Student: The target is a bacterial rhodanese-related sulfurtransferase, or possibly one domain of it.

Target sequence: MQLIEWMQEWVAKNCNGDWEHNQNFTITTIDNPGWSITVNLVDTDLEEKLFTTIDYDKSETDWYYCRVKNGRFEADGGVRNLVDMIHVFIKWAES

Starting minibinder sequence: QFEVSLRPNSDGTYRLIIRVLERREDRAIAIARAAIEELGIEVEPERVEEEEEEDDGERYRYIYYRVRADARAARALWRDVRLDLRDAFQ

A model of the two together, with the target as the first chain:
Amino acid sequence: MQLIEWMQEWVAKNCNGDWEHNQNFTITTIDNPGWSITVNLVDTDLEEKLFTTIDYDKSETDWYYCRVKNGRFEADGGVRNLVDMIHVFIKWAES
Amino acid sequence: QFEVSLRPNSDGTYRLIIRVLERREDRAIAIARAAIEELGIEVEPERVEEEEEEDDGERYRYIYYRVRADARAARALWRDVRLDLRDAFQ
Repeated sequence: MQLIEWMQEWVAKNCNGDWEHNQNFTITTIDNPGWSITVNLVDTDLEEKLFTTIDYDKSETDWYYCRVKNGRFEADGGVRNLVDMIHVFIKWAES
Repeated sequence: QFEVSLRPNSDGTYRLIIRVLERREDRAIAIARAAIEELGIEVEPERVEEEEEEDDGERYRYIYYRVRADARAARALWRDVRLDLRDAFQ
């Protein structure tokens, strides 16, 4: 609940009449199985913020890879790692 | 647009499946080959299939590889191919 509210408020903060029209915060499942998160950072307060790539891989159901490249935050992870990846984004955005 | 899937085979190997637009087939094969070489794992091309898919008129290719590696190595290949395709195709 708190995570979802944080994401809602972050998206609301970045609505400027242009940003929100480009499917700029996407969470979807992937066919291996797992989750993917993509966030467009252009015209947001995170656009120039440095991010250290995370490559965590403990098992088939406990892994995620997070990076910032080409103006996007991109994360892929296992079926049980959606919350982990959201925490990575939030902690980075607030740091 | 592309998709990359990894599925276990009954013999303990894995199948890597790359779905890309037809016009991107050669580039996708080159990217997969580079990732295989970088990881140093045993991978065999199996086949390429043509299939018409969503959005009517878009032509896709399915590229199949057999991956003779453990689960962790197979997932590393899947990740590297997926990320490299994302970088190449936006």

Tutor: Every structure here, like every gain, loss or unchanged result, is a computational estimate rather than a measurement.

Student: In the first round, do the binder edits L6Q, R75V and D87S leave binding unchanged?

Tutor: No, predicted binding goes down. L6Q makes a hydrophobic residue on the first strand polar, while R75V and D87S remove charges from the second helix. Neither design has a reliable placement on the target, so contacts cannot explain the loss. The starting design stays as the template, the best so far, on which each round builds.

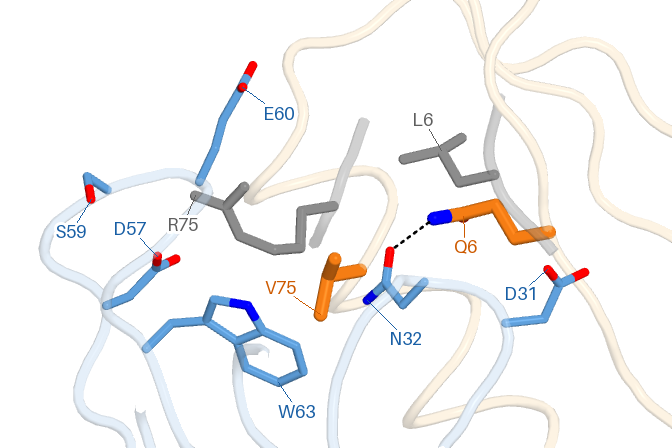
Binder edits R75V and L6Q near target D31, N32, D57 and W63, with old side chains gray, new ones orange and target residues blue. Only one of the repeated predictions is pictured each time, with dashes for its possible hydrogen bonds; the text counts only contacts that most of the models share.

Student: Would the V67L variant outcompete the template for the target?

Tutor: Plausibly not; they look evenly matched in the prediction. The edit slightly enlarges a hydrophobic side chain on the binder's fourth strand. The docking remains uncertain, and V67 stays.

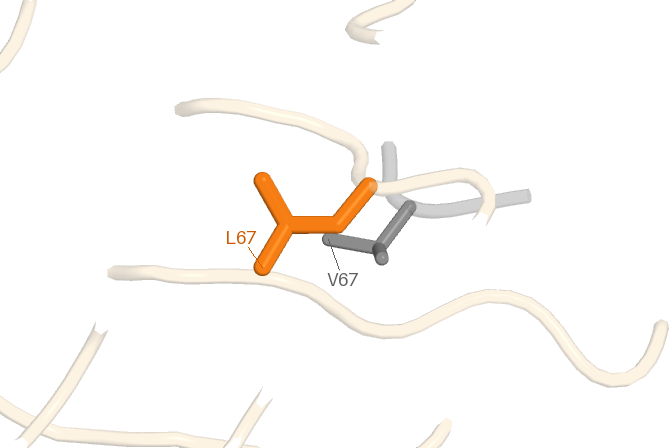
Binder edit V67L, with no target residue close enough to be drawn.

Student: Is a variant with A71L, R75L and R79N expected to keep, gain or lose binding?

Tutor: It is likely to lose binding. The binder's second helix gains leucines and gives up positive charge. With no trustworthy pose before or after, the cause is unclear, and the edits are dropped.

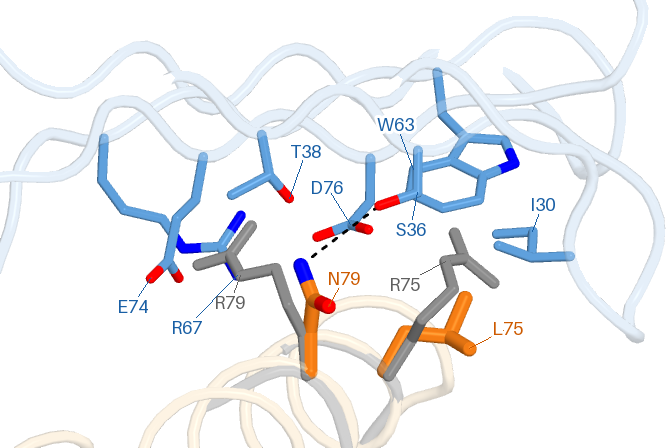
Binder edits R75L and R79N near target I30, W63, R67 and D76, with the old binder laid onto the new pose.

Student: Would S5Q, R7M and D87E make the binder weaker than the template, or stronger?

Tutor: Weaker, the prediction says. On the binder's first strand, position 5 grows and position 7 loses its charge, while the acid at 87 on the second helix lengthens. There is still no dependable interface to explain the result, and the template stands.

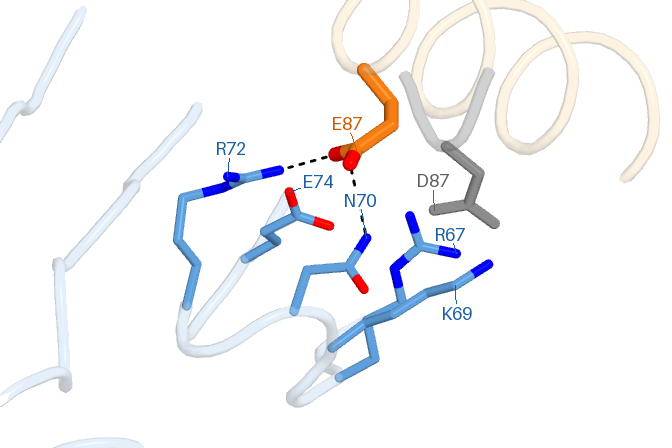
Binder edit D87E near target R67, K69, N70, R72 and E74.

Student: After R75P, does the binder attach better than before?

Tutor: No, it is predicted to attach less well. Proline lacks a backbone amide hydrogen and tends to disrupt helices, so it may disturb the binder's second helix. That is an inference from general chemistry, since neither version docks convincingly. R75 stays.

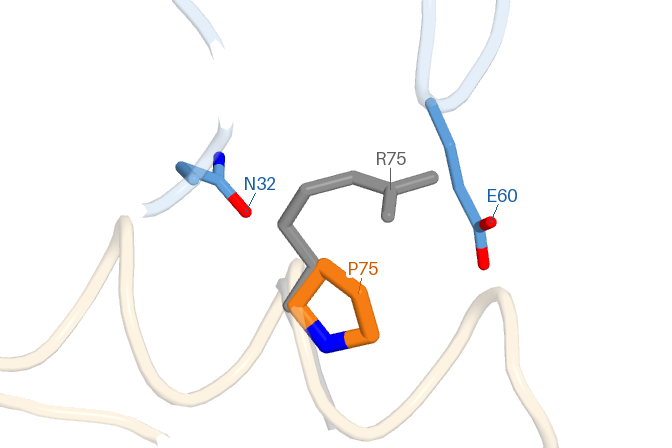
Binder edit R75P near target N32 and E60, with the old binder laid onto the new pose.

Student: Do R72K, R75L and R86Q together leave binding unchanged?

Tutor: No, computed binding falls, and they are discarded. All replace arginines on the binder's second helix, and the pose remains unresolved. Every variant so far that replaces binder R75 has fared worse, though only the proline edit came alone.

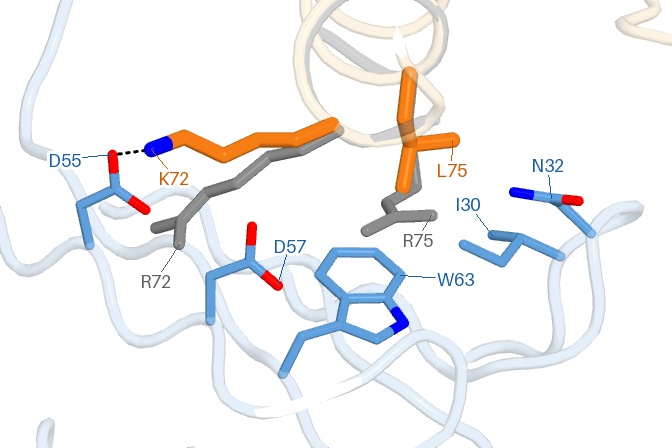
Binder edits R75L and R72K near target D55, D57 and W63, with the old binder laid onto the new pose.

Student: Would the L83S variant outcompete the template?

Tutor: Yes, and by a large predicted margin. Where the leucine version had no settled pose, this one docks with its second helix against the target's strands, and binder S83 hydrogen-bonds to target K69 and E74. A small hydroxyl side chain can both donate and accept hydrogen bonds, which probably suits this charged patch better than a bulky hydrocarbon. This variant becomes the template.

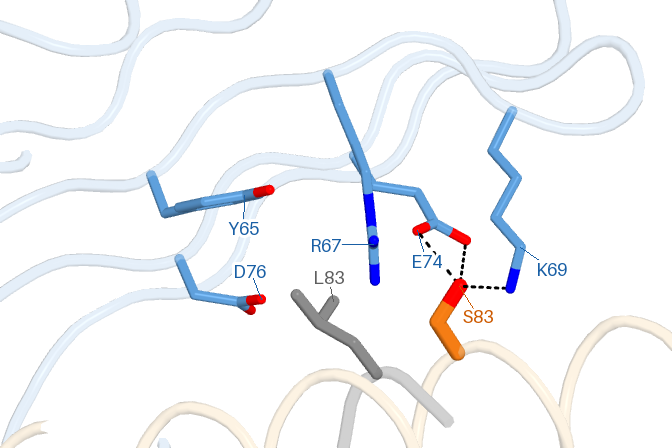
Binder edit L83S near target Y65, R67, K69, E74 and D76.

Student: Is Y14W expected to keep, gain or lose binding?

Tutor: It is likely to keep it at about the same level. Neither aromatic ring at this position on the binder's second strand makes a persistent contact with the target, so the larger one has no evident advantage here. The template keeps Y14.

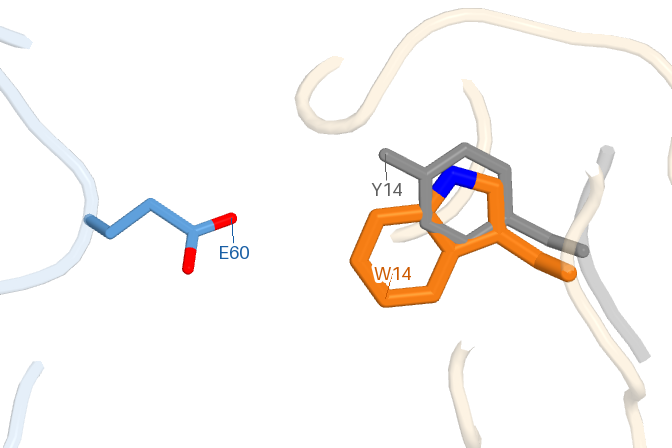
Binder edit Y14W near target E60.

Student: Would R72K, W78R and R86L make binding weaker or stronger?

Tutor: Stronger, according to the prediction, and all three edits to the second helix enter the template. Binder R72 formed salt bridges with target D55 and D57 and lay against D57; lysine keeps just the bridge to D55. Binder W78 rested on target I30 and D76. Arginine there still rests on I30 but also forms a salt bridge with D76, so its long stem and charged tip each have a partner.

Binder R86 had a salt bridge with target E74, but also pressed against the like-charged target R72. Leucine gives up the bridge and keeps that packing without the repulsion.

Student: Does the rest of the interface adjust?

Tutor: Yes. Binder R82 trades its bonds to target S36 and D76 for a hydrogen bond to target T38. Binder S83 gains side-chain and backbone hydrogen bonds to target R72, and binder D87 no longer crowds the like-charged target E74. Better charge matching may explain the gain, but no single edit can take the credit.

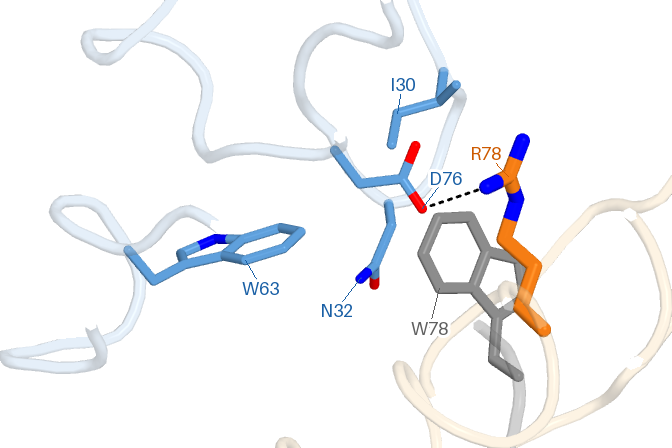
Binder edit W78R near target I30, N32, W63 and D76.

Student: After R75G, does the binder attach better?

Tutor: No, it is predicted to attach far less well. From the second helix, binder R75 forms a salt bridge with target D57 and lies against target W63. Glycine can do neither, also makes helices floppier, and leaves the design without a reliable pose. Arginine's reach and charge seem to suit an acid beside an aromatic ring, which fits the earlier losses with valine, leucine and proline here. R75 is retained.

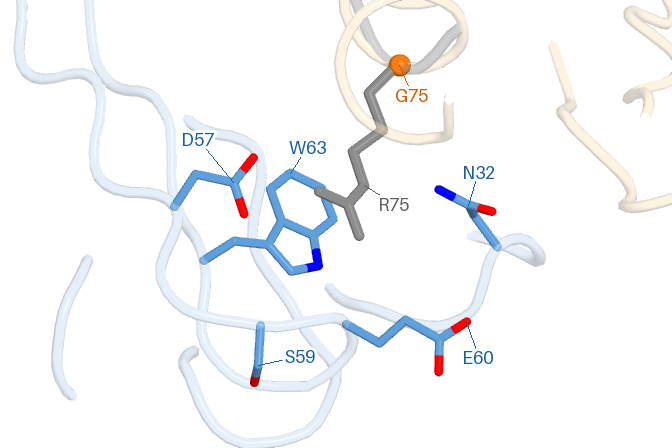
Binder edit R75G near target D57, E60 and W63, with the variant laid onto the earlier design's pose.

Student: Do S5V, R79E and R82Q leave binding unchanged?

Tutor: No, predicted binding drops sharply, and the docking becomes uncertain. Binder S5, on the first strand, only grazes target D31. On the second helix, binder R79 lies against target Y65 and R67, and binder R82 hydrogen-bonds to target T38. Glutamate at 79 might look like a remedy for the like charges of binder R79 and target R67, yet this combination brings no rescue. Losing the arginines' contacts is a plausible cause, though the edits cannot be separated. None is kept.

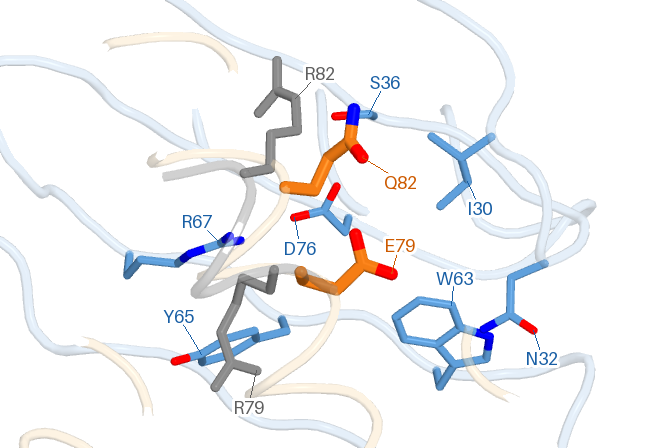
Binder edits R79E and R82Q near target S36, Y65, R67 and D76.

Student: Would a variant with S10P, P45E and E58R outcompete the template?

Tutor: Plausibly not; the prediction has them about level. These positions lie in a binder loop, the third strand and the fourth strand, respectively. None holds a contact with the target before or after, which may be why even a charge reversal is tolerated. The template is unchanged.

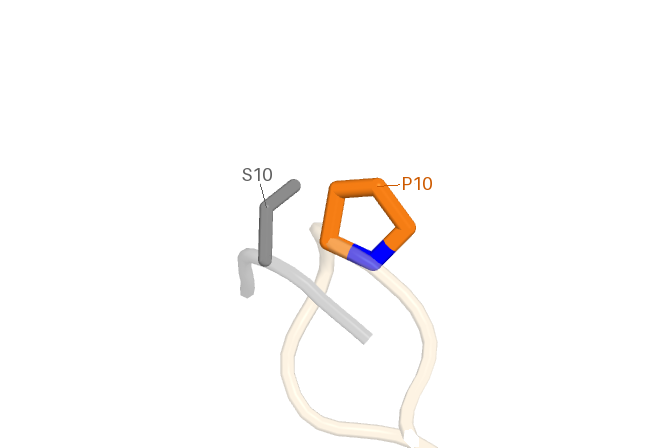
Binder edit S10P, with no target residue near enough to be shown.

Student: Are R7F, Y14W and E53N expected to keep, gain or lose binding?

Tutor: They are likely to gain binding, and all are carried forward. None of the old residues touched the target consistently. Now F7, on the binder's first strand, packs against target D31, and W14, on its second strand, packs against target N32. Binder N53, on the third strand, still has no lasting contact.

The broad rings probably extend the interface by covering this target loop. Y14W alone was neutral on an earlier template, so its contact may depend on F7 or on other edits made since, and the credit stays with the group.

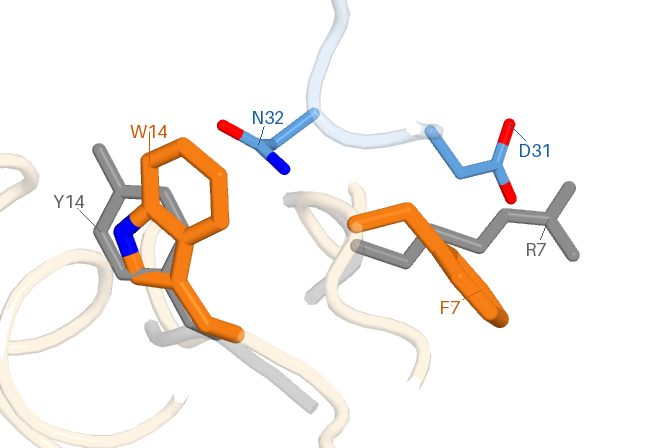
Binder edits R7F and Y14W near target D31 and N32.

Student: Would the Q1N variant bind weaker than the template, or stronger?

Tutor: Probably neither; they are computed to be roughly equal. The edit shortens an amide side chain at the binder's N-terminus, where neither version engages the target steadily. Q1 stays.

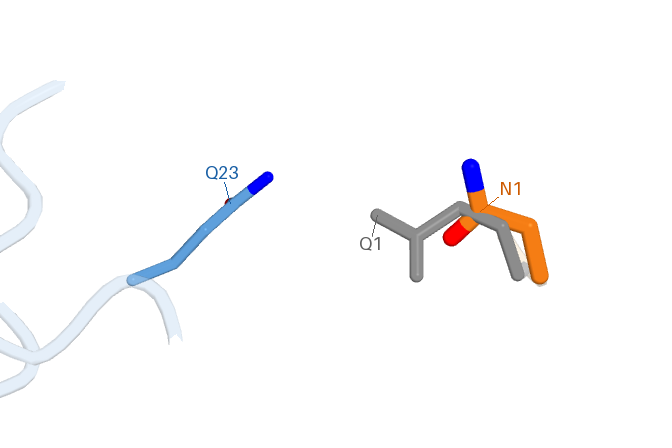
Binder edit Q1N near target Q23.

Student: After S83D, does the binder attach better?

Tutor: No, its predicted attachment is much poorer. Binder S83 hydrogen-bonds to target R72 and E74, with a backbone bond to that arginine too. Aspartate loses these, instead forming a salt bridge with target R67 and leaning on target K69.

The change spreads along the helix. Binder D80 loses its salt bridge to target R67, and binder D87 loses its hydrogen bond to target N70 and its salt bridge to target R72. Binder R82 gains a bridge to target E74 but comes close to the like-charged target R67. Aspartate cannot donate a hydrogen bond to target E74 as serine does, and it seems to upset the surrounding network. S83 stays.

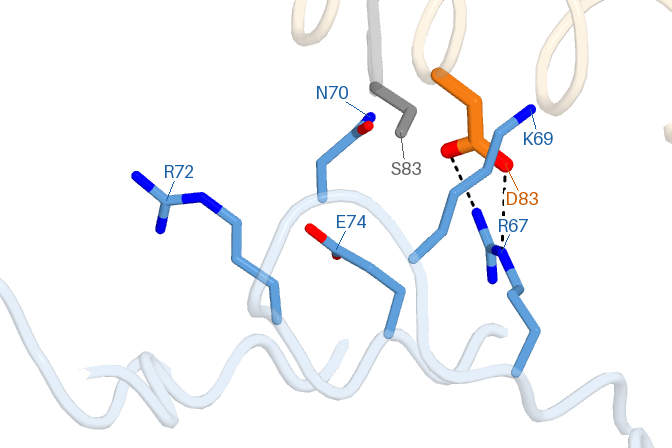
Binder edit S83D near target R67, K69, N70, R72 and E74.

Student: Does R79V leave binding unchanged?

Tutor: No, predicted binding falls steeply. Valine removes the like-charge pairing with target R67, but also the packing against it, and rests on target Y65 and D76 instead. The long arginine's packing apparently outweighs the repulsion, and valine's branched shape is also less suited to a helix. This fits the losses in the variants containing R79N and R79E, so R79 is kept.

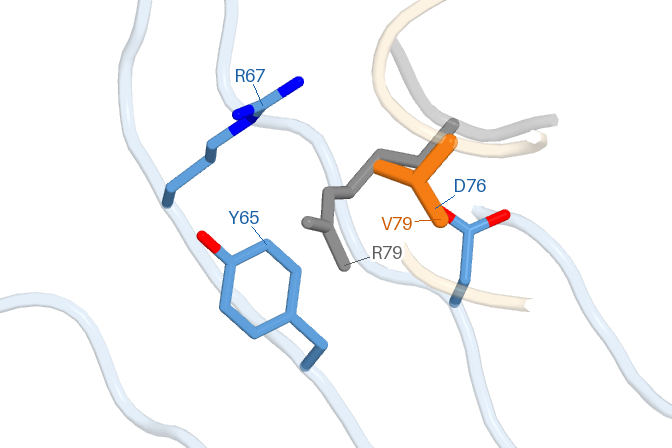
Binder edit R79V near target Y65, R67 and D76.

Student: Which design is best overall?

Tutor: The one carrying R7F, Y14W, E53N, R72K, W78R, L83S and R86L. It is predicted to bind far better than the start, with a confidently modelled interface.

Final sequence: QFEVSLFPNSDGTWRLIIRVLERREDRAIAIARAAIEELGIEVEPERVEEEENEDDGERYRYIYYRVRADAKAARALRRDVRSDLLDAFQ

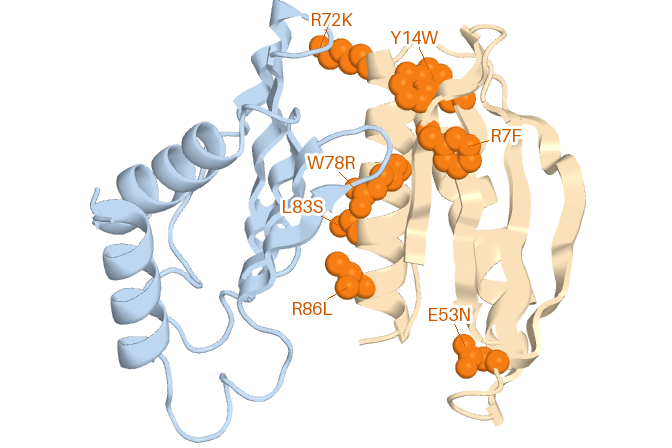
The whole final complex, with the target pale blue, the binder pale orange and side chains that differ from the start as orange spheres.

Student: What does this target want from a binder?

Tutor: The predictions favor a helix laid against the target's strands, matched to their mixed charges. The clearest evidence, from single edits, is for a small, neutral hydrogen-bonding serine at binder 83, by target R72 and E74, and for long arginines at binder 75, on target W63, and binder 79, on target Y65 and R67.

Around these, the final model pairs binder K72 with target D55, binder R78 with target I30 and D76, and binder R82 with target T38. Binder acids D80, D84 and D87 meet target R67, K69 and R72, respectively, and uncharged binder L86 packs against that same R72. At the target's D31 and N32 loop, the model favors aromatic rings at binder 7 and 14, alongside binder L6, which packs on N32 and shares a backbone hydrogen bond with it. These preferences rest on grouped edits or modelled contacts, so they are less certain.

The predictions argue against leucine or aspartate at binder 83, against shortening the arginines at binder 75 and 79, and against adding a salt bridge or removing a repulsion at the cost of the contacts around it.